# Edits to a nanobody against a DUF4326 domain-containing protein

The target was a DUF4326 domain-containing protein from a Nitrospinota bacterium, and the sequence used may represent one domain of it. The binder was a 117-residue nanobody (VHH), numbered sequentially rather than by an antibody scheme. All structures and binding outcomes were computed, and none was measured.

Target sequence: MDTTVVNLNDYLEEQGSGFLVRIDRMTKWGNPFRIGQDGDRDAVIEKYRRWLWKKIRNEEVDLYQLADLQGCDLGCHCHPLPCHGDVLARAAEWAARYLDGMPKEVGRGELGYALPEFNHPLA

Starting nanobody: EVQLVESGGGLVQPGGSLRLSCAASGGTSSFLIVGWFRQAPGKEREFVAAIFEFSGSTAYADSVKGRFTISADNSKNTAYLQMNSLKPEDTAVYYCAKKSRGSGIDWGQGTLVTVSS

Co-folded model of the target and the binder:
Amino acid sequence: MDTTVVNLNDYLEEQGSGFLVRIDRMTKWGNPFRIGQDGDRDAVIEKYRRWLWKKIRNEEVDLYQLADLQGCDLGCHCHPLPCHGDVLARAAEWAARYLDGMPKEVGRGELGYALPEFNHPLA
Amino acid sequence: EVQLVESGGGLVQPGGSLRLSCAASGGTSSFLIVGWFRQAPGKEREFVAAIFEFSGSTAYADSVKGRFTISADNSKNTAYLQMNSLKPEDTAVYYCAKKSRGSGIDWGQGTLVTVSS
Repeated sequence: MDTTVVNLNDYLEEQGSGFLVRIDRMTKWGNPFRIGQDGDRDAVIEKYRRWLWKKIRNEEVDLYQLADLQGCDLGCHCHPLPCHGDVLARAAEWAARYLDGMPKEVGRGELGYALPEFNHPLA
Repeated sequence: EVQLVESGGGLVQPGGSLRLSCAASGGTSSFLIVGWFRQAPGKEREFVAAIFEFSGSTAYADSVKGRFTISADNSKNTAYLQMNSLKPEDTAVYYCAKKSRGSGIDWGQGTLVTVSS
């Protein structure tokens, strides 16, 4: 994958080494589910995956803006622990491939229904 | 594989304007992100501006918002940075950067911008 998750606490703003996009709760890409309140880490990541996918299916996500994230450094506060950024990175790669016209391998259909990578738990 | 050629740098007085160009050749034309970075003497390279291929959205460093404008002409494989109201602190070597799918960032050689009276 071209898209990486980085920890904002370790990211030096003075180092111009990549294109940073923030994905914390101050942005629309943040995970609304909280560890503890909404489950453990794995549970909140799975809830985020389902929630994001529902928004994509309902056209509540600008698919072009999602595709823009491919190739960026996605800044969060959780890395290197698993987080919603791992889900978002895979969704961005899927969106870019979809817009490039690559749904052929997984069929053409409604967004996300036919793409196995998006329908699997993201590691 | 991709060659980036920057142009448009030079000496300009405070308050002046310059337009930088970044022409790409070689490789594929499928860019994800095109942007500009700059490095002043004795400082780390810093982000200036970017334009995202899929949405056409732009992003700017706070220090240049309202003064600099990034644009792209995909038919010419060229990106531009319009720099207005230039200040001495804008003095730096400006680097074009392009991110393509499946590769790292390609960097240009840099073009020097000097803002001095």

The site on the target combined helical residues (E13, Y64, Q65, A67, D68, A96, L99, D100), the strand residue V21 and loop residues (D2, S17, G18, F19, Q70, G71, C72). All edits were made in the nanobody, each time starting from the best design so far.

## 1. F52Q and F54Y

The variant with F52Q and F54Y, both in CDR2, was predicted to be a weaker binder than the starting design. F52 had rested against target V21 and D68, whereas the polar Q52 reached only D68. Y54 kept most of the phenylalanine's contacts and added a hydrogen bond to target D100. Losing the hydrophobic contact with V21 may have outweighed that bond, although the edits were not separated.

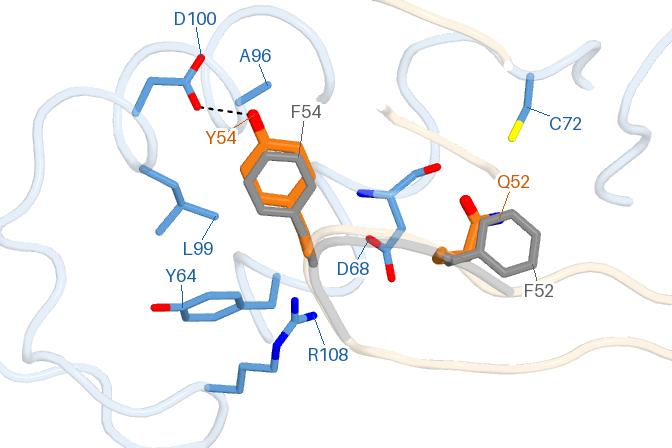
F54Y and F52Q near target Y64, D68, C72 and D100, with old side chains gray, new ones orange and target residues blue. The close-ups each come from a single predicted structure, whose polar contacts are dashed; the discussion ignores those that don't recur across predictions.

## 2. I33A

Carrying I33A in CDR1, the nanobody was expected to attach less firmly. Alanine still touched target F19, and framework F47 gained a contact with that ring, but binder G102 lost its backbone hydrogen bond to target D2. A lone methyl group probably filled the space beside F19 too poorly.

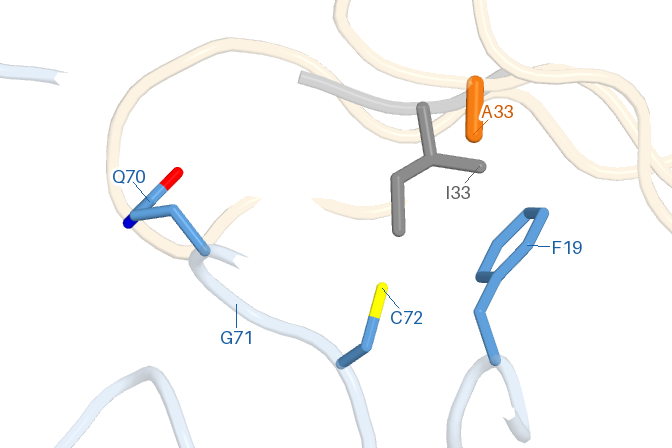
I33A with target F19, Q70, G71 and C72.

## 3. A50Y and F54V

The CDR2 edits A50Y and F54V together appeared to impair modelled binding. Y50 retained the contact with target F19 and added a hydrogen bond to the target's L20 backbone. F54 had lain against target Y64, A67, D68, A96, L99 and D100, with a backbone hydrogen bond to D68, but V54 touched only Y64. Valine was plausibly too short to span this largely hydrophobic helical patch.

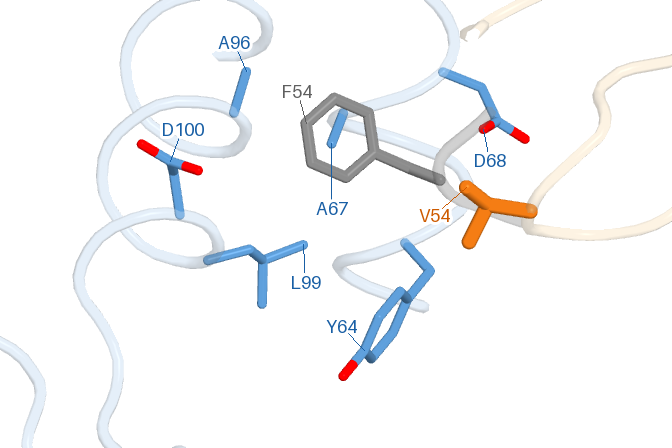
F54V with target Y64, A67, D68, A96, L99 and D100.

## 4. F54M and S103L

With F54M and the CDR3 edit S103L, predicted binding was about as strong as in the starting design, which was retained. M54 contacted only target A67 and L99, while position 103 grazed target D2 before and after. Binder K99 also lost its salt bridge to D2. A long, flexible hydrophobic chain may partly replace the ring, but the contacts did not explain why these losses cost so little.

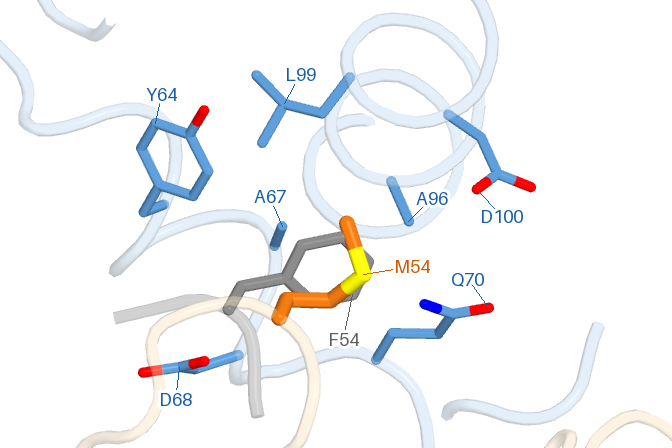
F54M with target Y64, A67, D68, L99 and D100.

## 5. R101E

The CDR3 variant R101E, set against the best design so far, was a weaker predicted binder. Arginine had formed a salt bridge with target D100 and a hydrogen bond with Q70, despite lying near the target's positive R97. Glutamate merely brushed Q70. The charge reversal removed both bonds, suggesting that pairing with D100 mattered more than avoiding R97.

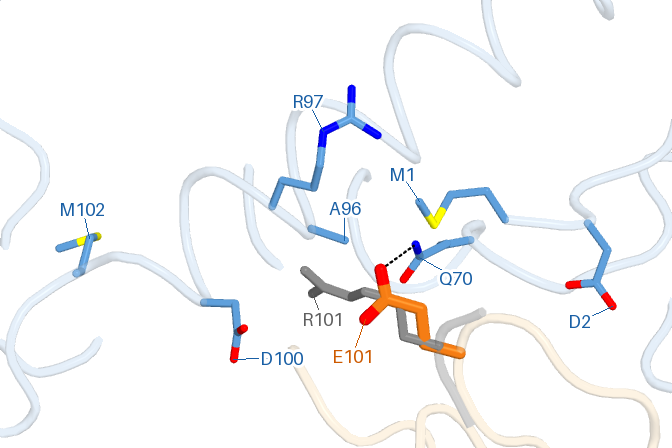
R101E with target Q70, R97 and D100.

## 6. I33F and F52I

With I33F and F52I, the nanobody was expected to attach far less firmly. No reliable bound arrangement emerged, so the new contacts were unknown. I33 had adjoined target F19, and F52 had covered target V21 and D68. Crowding at the first position or loss of the flat ring at the second could have been responsible.

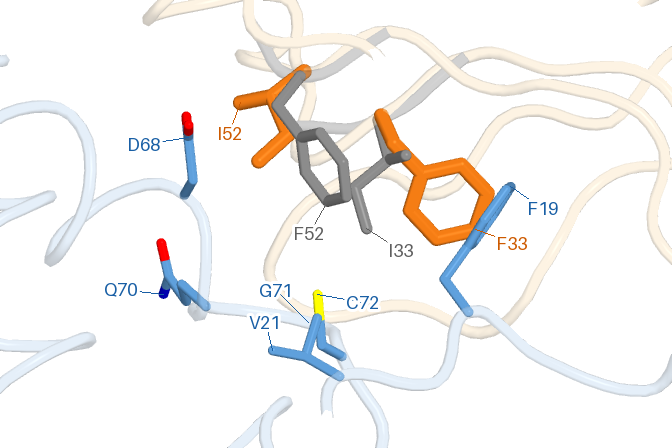
I33F and F52I laid onto the earlier design's pose, with target F19, V21, D68 and C72.

## 7. L32V and G102V

Modelling L32V in CDR1 with G102V in CDR3 indicated impaired binding. L32 had leaned on target Q70, whereas the shorter V32 only skimmed Q70 and D68. The backbone hydrogen bond from G102 to target D2 disappeared, and V102 made no lasting contact. Glycine may have permitted a loop shape that valine disfavored, though either edit could have contributed.

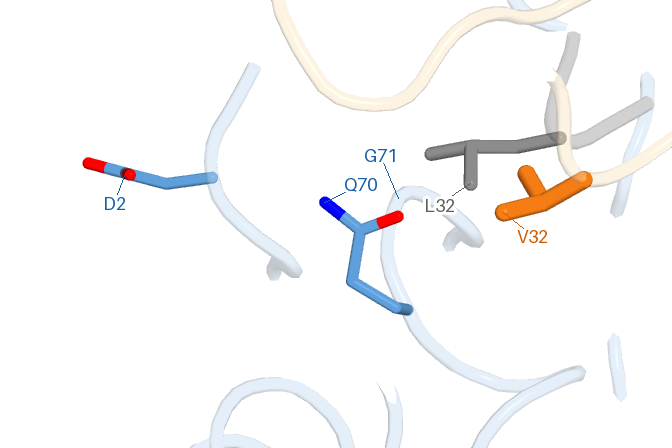
L32V with target D2, Q70 and G71.

## 8. S57T and G102Y

In the variant with S57T and G102Y, computed binding was weaker than in the best design so far. Position 57 in CDR2 stayed at the fringe of target Q65 and D68. Y102, like V102, lost the backbone bond to target D2 and found no stable partner. That shared loss suggested that a bulky side chain here disturbed the loop's approach to D2.

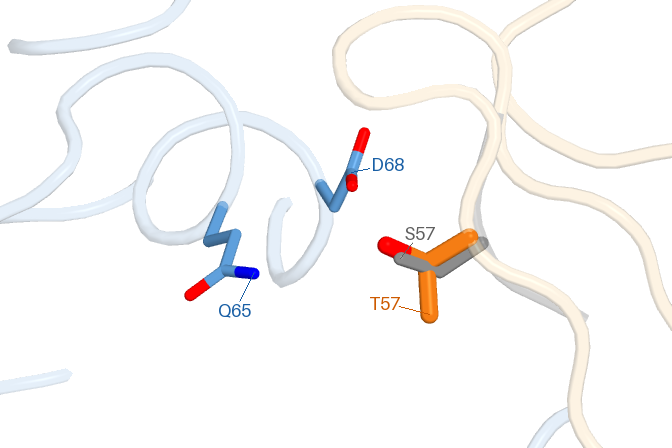
S57T with target Q65 and D68.

## 9. V34L and K99H

The variant with V34L in CDR1 and K99H in CDR3 was predicted to be a far weaker binder, and it could not be placed on the target with confidence. V34 had made only marginal contact with target F19. K99 had lain along target F19 and G71 and formed a salt bridge with D2. Histidine, shorter and mostly neutral, would be a poor substitute, but the larger L34 might also have disturbed the nanobody's core.

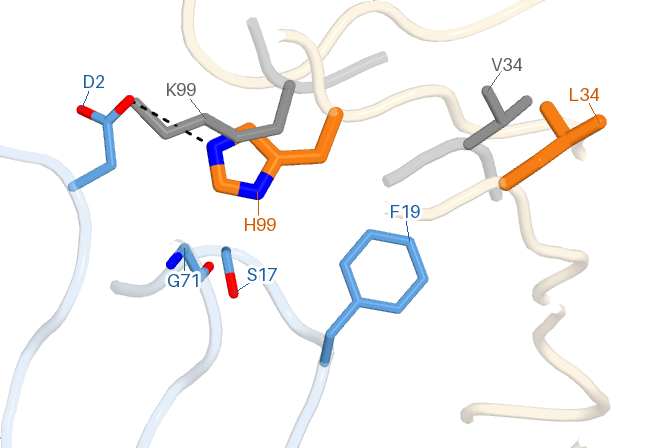
K99H and V34L with target D2, S17, F19 and G71.

## 10. F52N and R101K

Carrying F52N and R101K, the nanobody was expected to hold the target far less firmly. The modelled complex was too uncertain for contacts to be assigned. Asparagine removed the ring that had met target V21 and D68. Lysine kept the positive charge but lacked arginine's branched head, which may have helped it engage both target Q70 and D100.

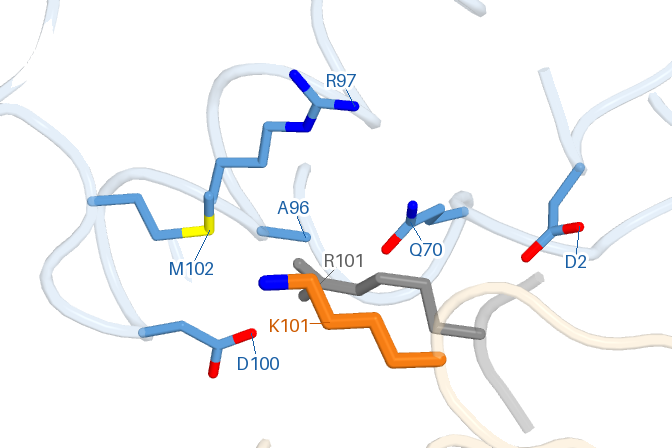
R101K laid onto the earlier design's pose, with target Q70, R97 and D100.

## 11. E53G

The single CDR2 edit E53G appeared to enhance modelled binding, and this variant became the best design so far. Both residues made only glancing contact with target D68, and binder E44 and R101 lost packing against target E14 and Q70, respectively. The contacts therefore did not explain the gain. Removing a negative charge near D68, or freeing the CDR2 backbone, may have helped.

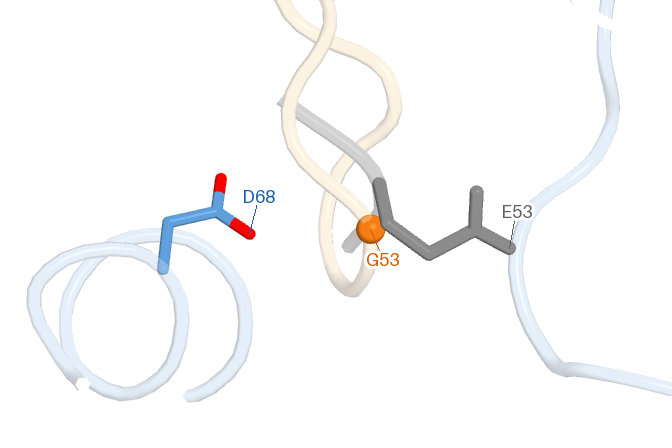
E53G with target D68.

## 12. S30D and S55N

With S30D in CDR1 and S55N in CDR2, predicted binding was far weaker than in the E53G design, and no dependable pose was found. S30 had made no persistent contact. S55 had nestled against target Y64 and Q65, hydrogen bonding to D68 through both backbone and side chain. Asparagine may have been too large for that arrangement, although the added charge of D30 could also have mattered.

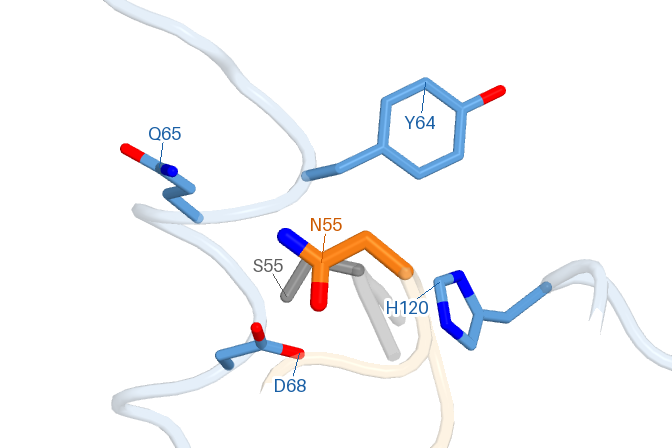
S55N laid onto the earlier design's pose, with target Y64, Q65 and D68.

## 13. F54Y and I105T

The variant with F54Y and the CDR3 edit I105T, set against the E53G design, was a stronger predicted binder, and both edits were carried forward. Y54 preserved the ring's fit against the helical patch and added a hydrogen bond to target D100. T105 exchanged isoleucine's contacts with target G18 and F19 for a hydrogen bond to the S17 backbone. Binder F37 and K99 also gained contacts with target E13 and S17, respectively.

Either new hydroxyl could have supplied the benefit. The presence of Y54 here suggested that F52Q had been the liability in design 1.

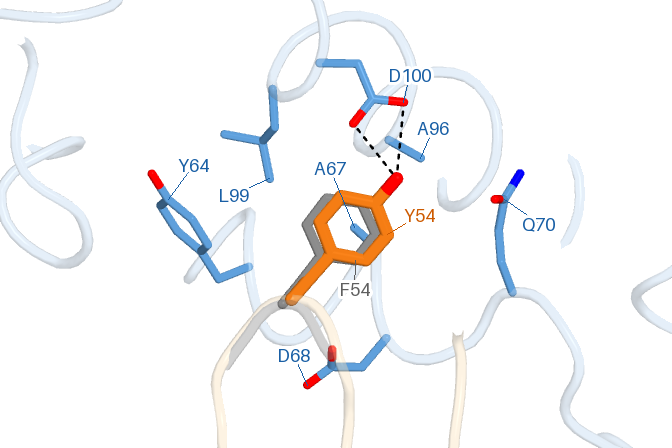
F54Y with target Y64, A67, D68, A96, L99 and D100.

## 14. Y54R and T105Y

With Y54R and T105Y, the nanobody was expected to attach far less firmly than the best design so far. R54 hydrogen bonded to the target's A67 backbone but lost tyrosine's contacts with L99 and D100. Y105 gave up the bond to target S17, instead lying against G18 and F19 and bonding to the F19 and G71 backbones. Binder K99 lost contact with S17 and F19, and L32 with Q70. The new bonds apparently did not compensate for the disrupted packing.

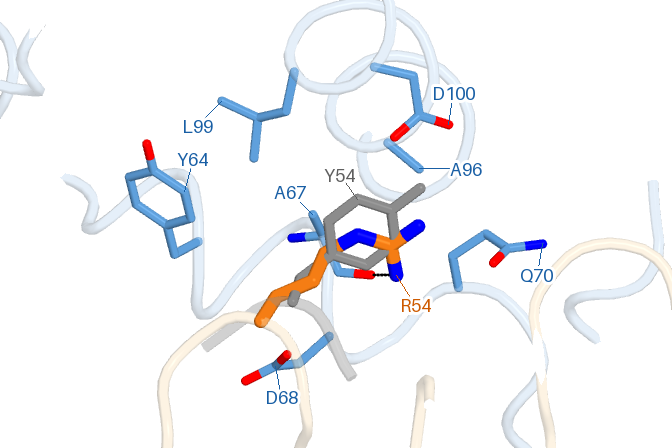
Y54R with target Y64, A67, D68, L99 and D100.

## 15. I33V and G104P

Modelling I33V with the CDR3 edit G104P indicated enhanced binding, and this variant became the best design so far. V33 still met target F19, while neither glycine nor proline at 104 held a contact, so the contacts offered no clear explanation. Valine may have fitted more comfortably while retaining bulk that alanine lacked, or proline may have stiffened CDR3 in a suitable shape.

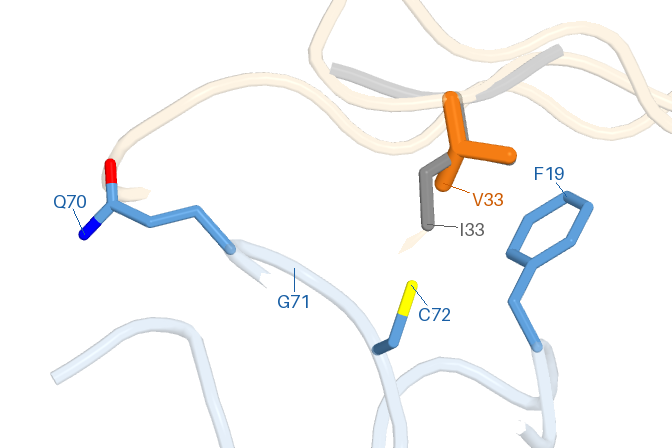
I33V with target F19, Q70, G71 and C72.

## 16. Y54R

In the variant with Y54R alone, computed binding was weaker than in the best design so far. Arginine formed a salt bridge with target D100 and still touched A67 and A96, but lost Y64, L99 and the backbone hydrogen bond to D68. Binder F52 also lost contact with target V21 and C72. This patch seemed to reward hydrophobic coverage more than charge pairing.

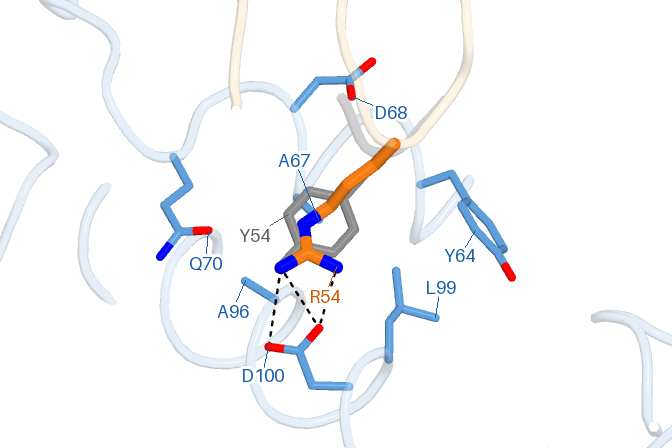
Y54R with target Y64, A67, D68, A96, L99 and D100.

## The final design and the target's preferences

Design 15 was the best overall, carrying I33V, E53G, F54Y, G104P and I105T. It was predicted to bind far better than the starting nanobody, with a confidently modelled interface.

Final nanobody: EVQLVESGGGLVQPGGSLRLSCAASGGTSSFLVVGWFRQAPGKEREFVAAIFGYSGSTAYADSVKGRFTISADNSKNTAYLQMNSLKPEDTAVYYCAKKSRGSPTDWGQGTLVTVSS

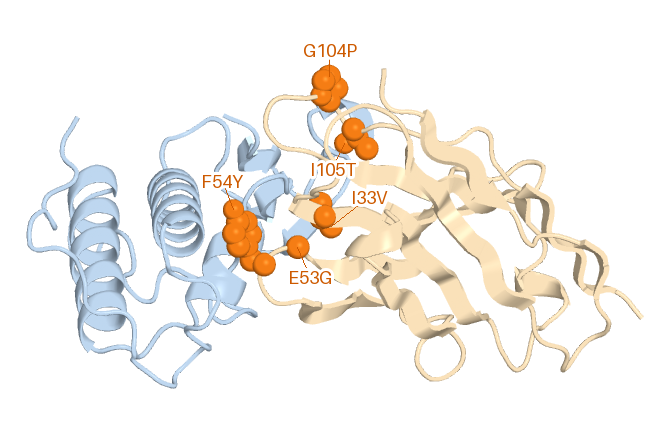
The final complex, with the target pale blue, the binder pale orange and side chains that differ from the start shown as orange spheres.

In CDR2, the predictions favored phenylalanine at 52 against target V21, D68 and C72, glycine at 53, and a small serine at 55 bonding to target D68. Position 54 was best served by tyrosine, which covered the helical patch around target Y64 and L99 and bonded to D100, although methionine was tolerated alongside S103L.

Around target F19, the predictions favored a medium-sized aliphatic residue at binder position 33, supported by F37, A50 and A97. Nearby, binder L32 lay against target D2, Q70 and G71, and R45 paired with target E13. In CDR3, the favored residues were K99 and R101 for salt bridges to target D2 and D100, G102 for its backbone bond to D2, P104, and a small polar T105 for the S17 backbone.

Single edits argued against alanine at 33, arginine at 54 and glutamate at 101. With less certainty, because the edits came in pairs, the predictions also disfavored replacing F52, S55 or K99, shortening 32 or 54 to valine, and placing bulky side chains at 102 or aromatic ones at 33 and 105.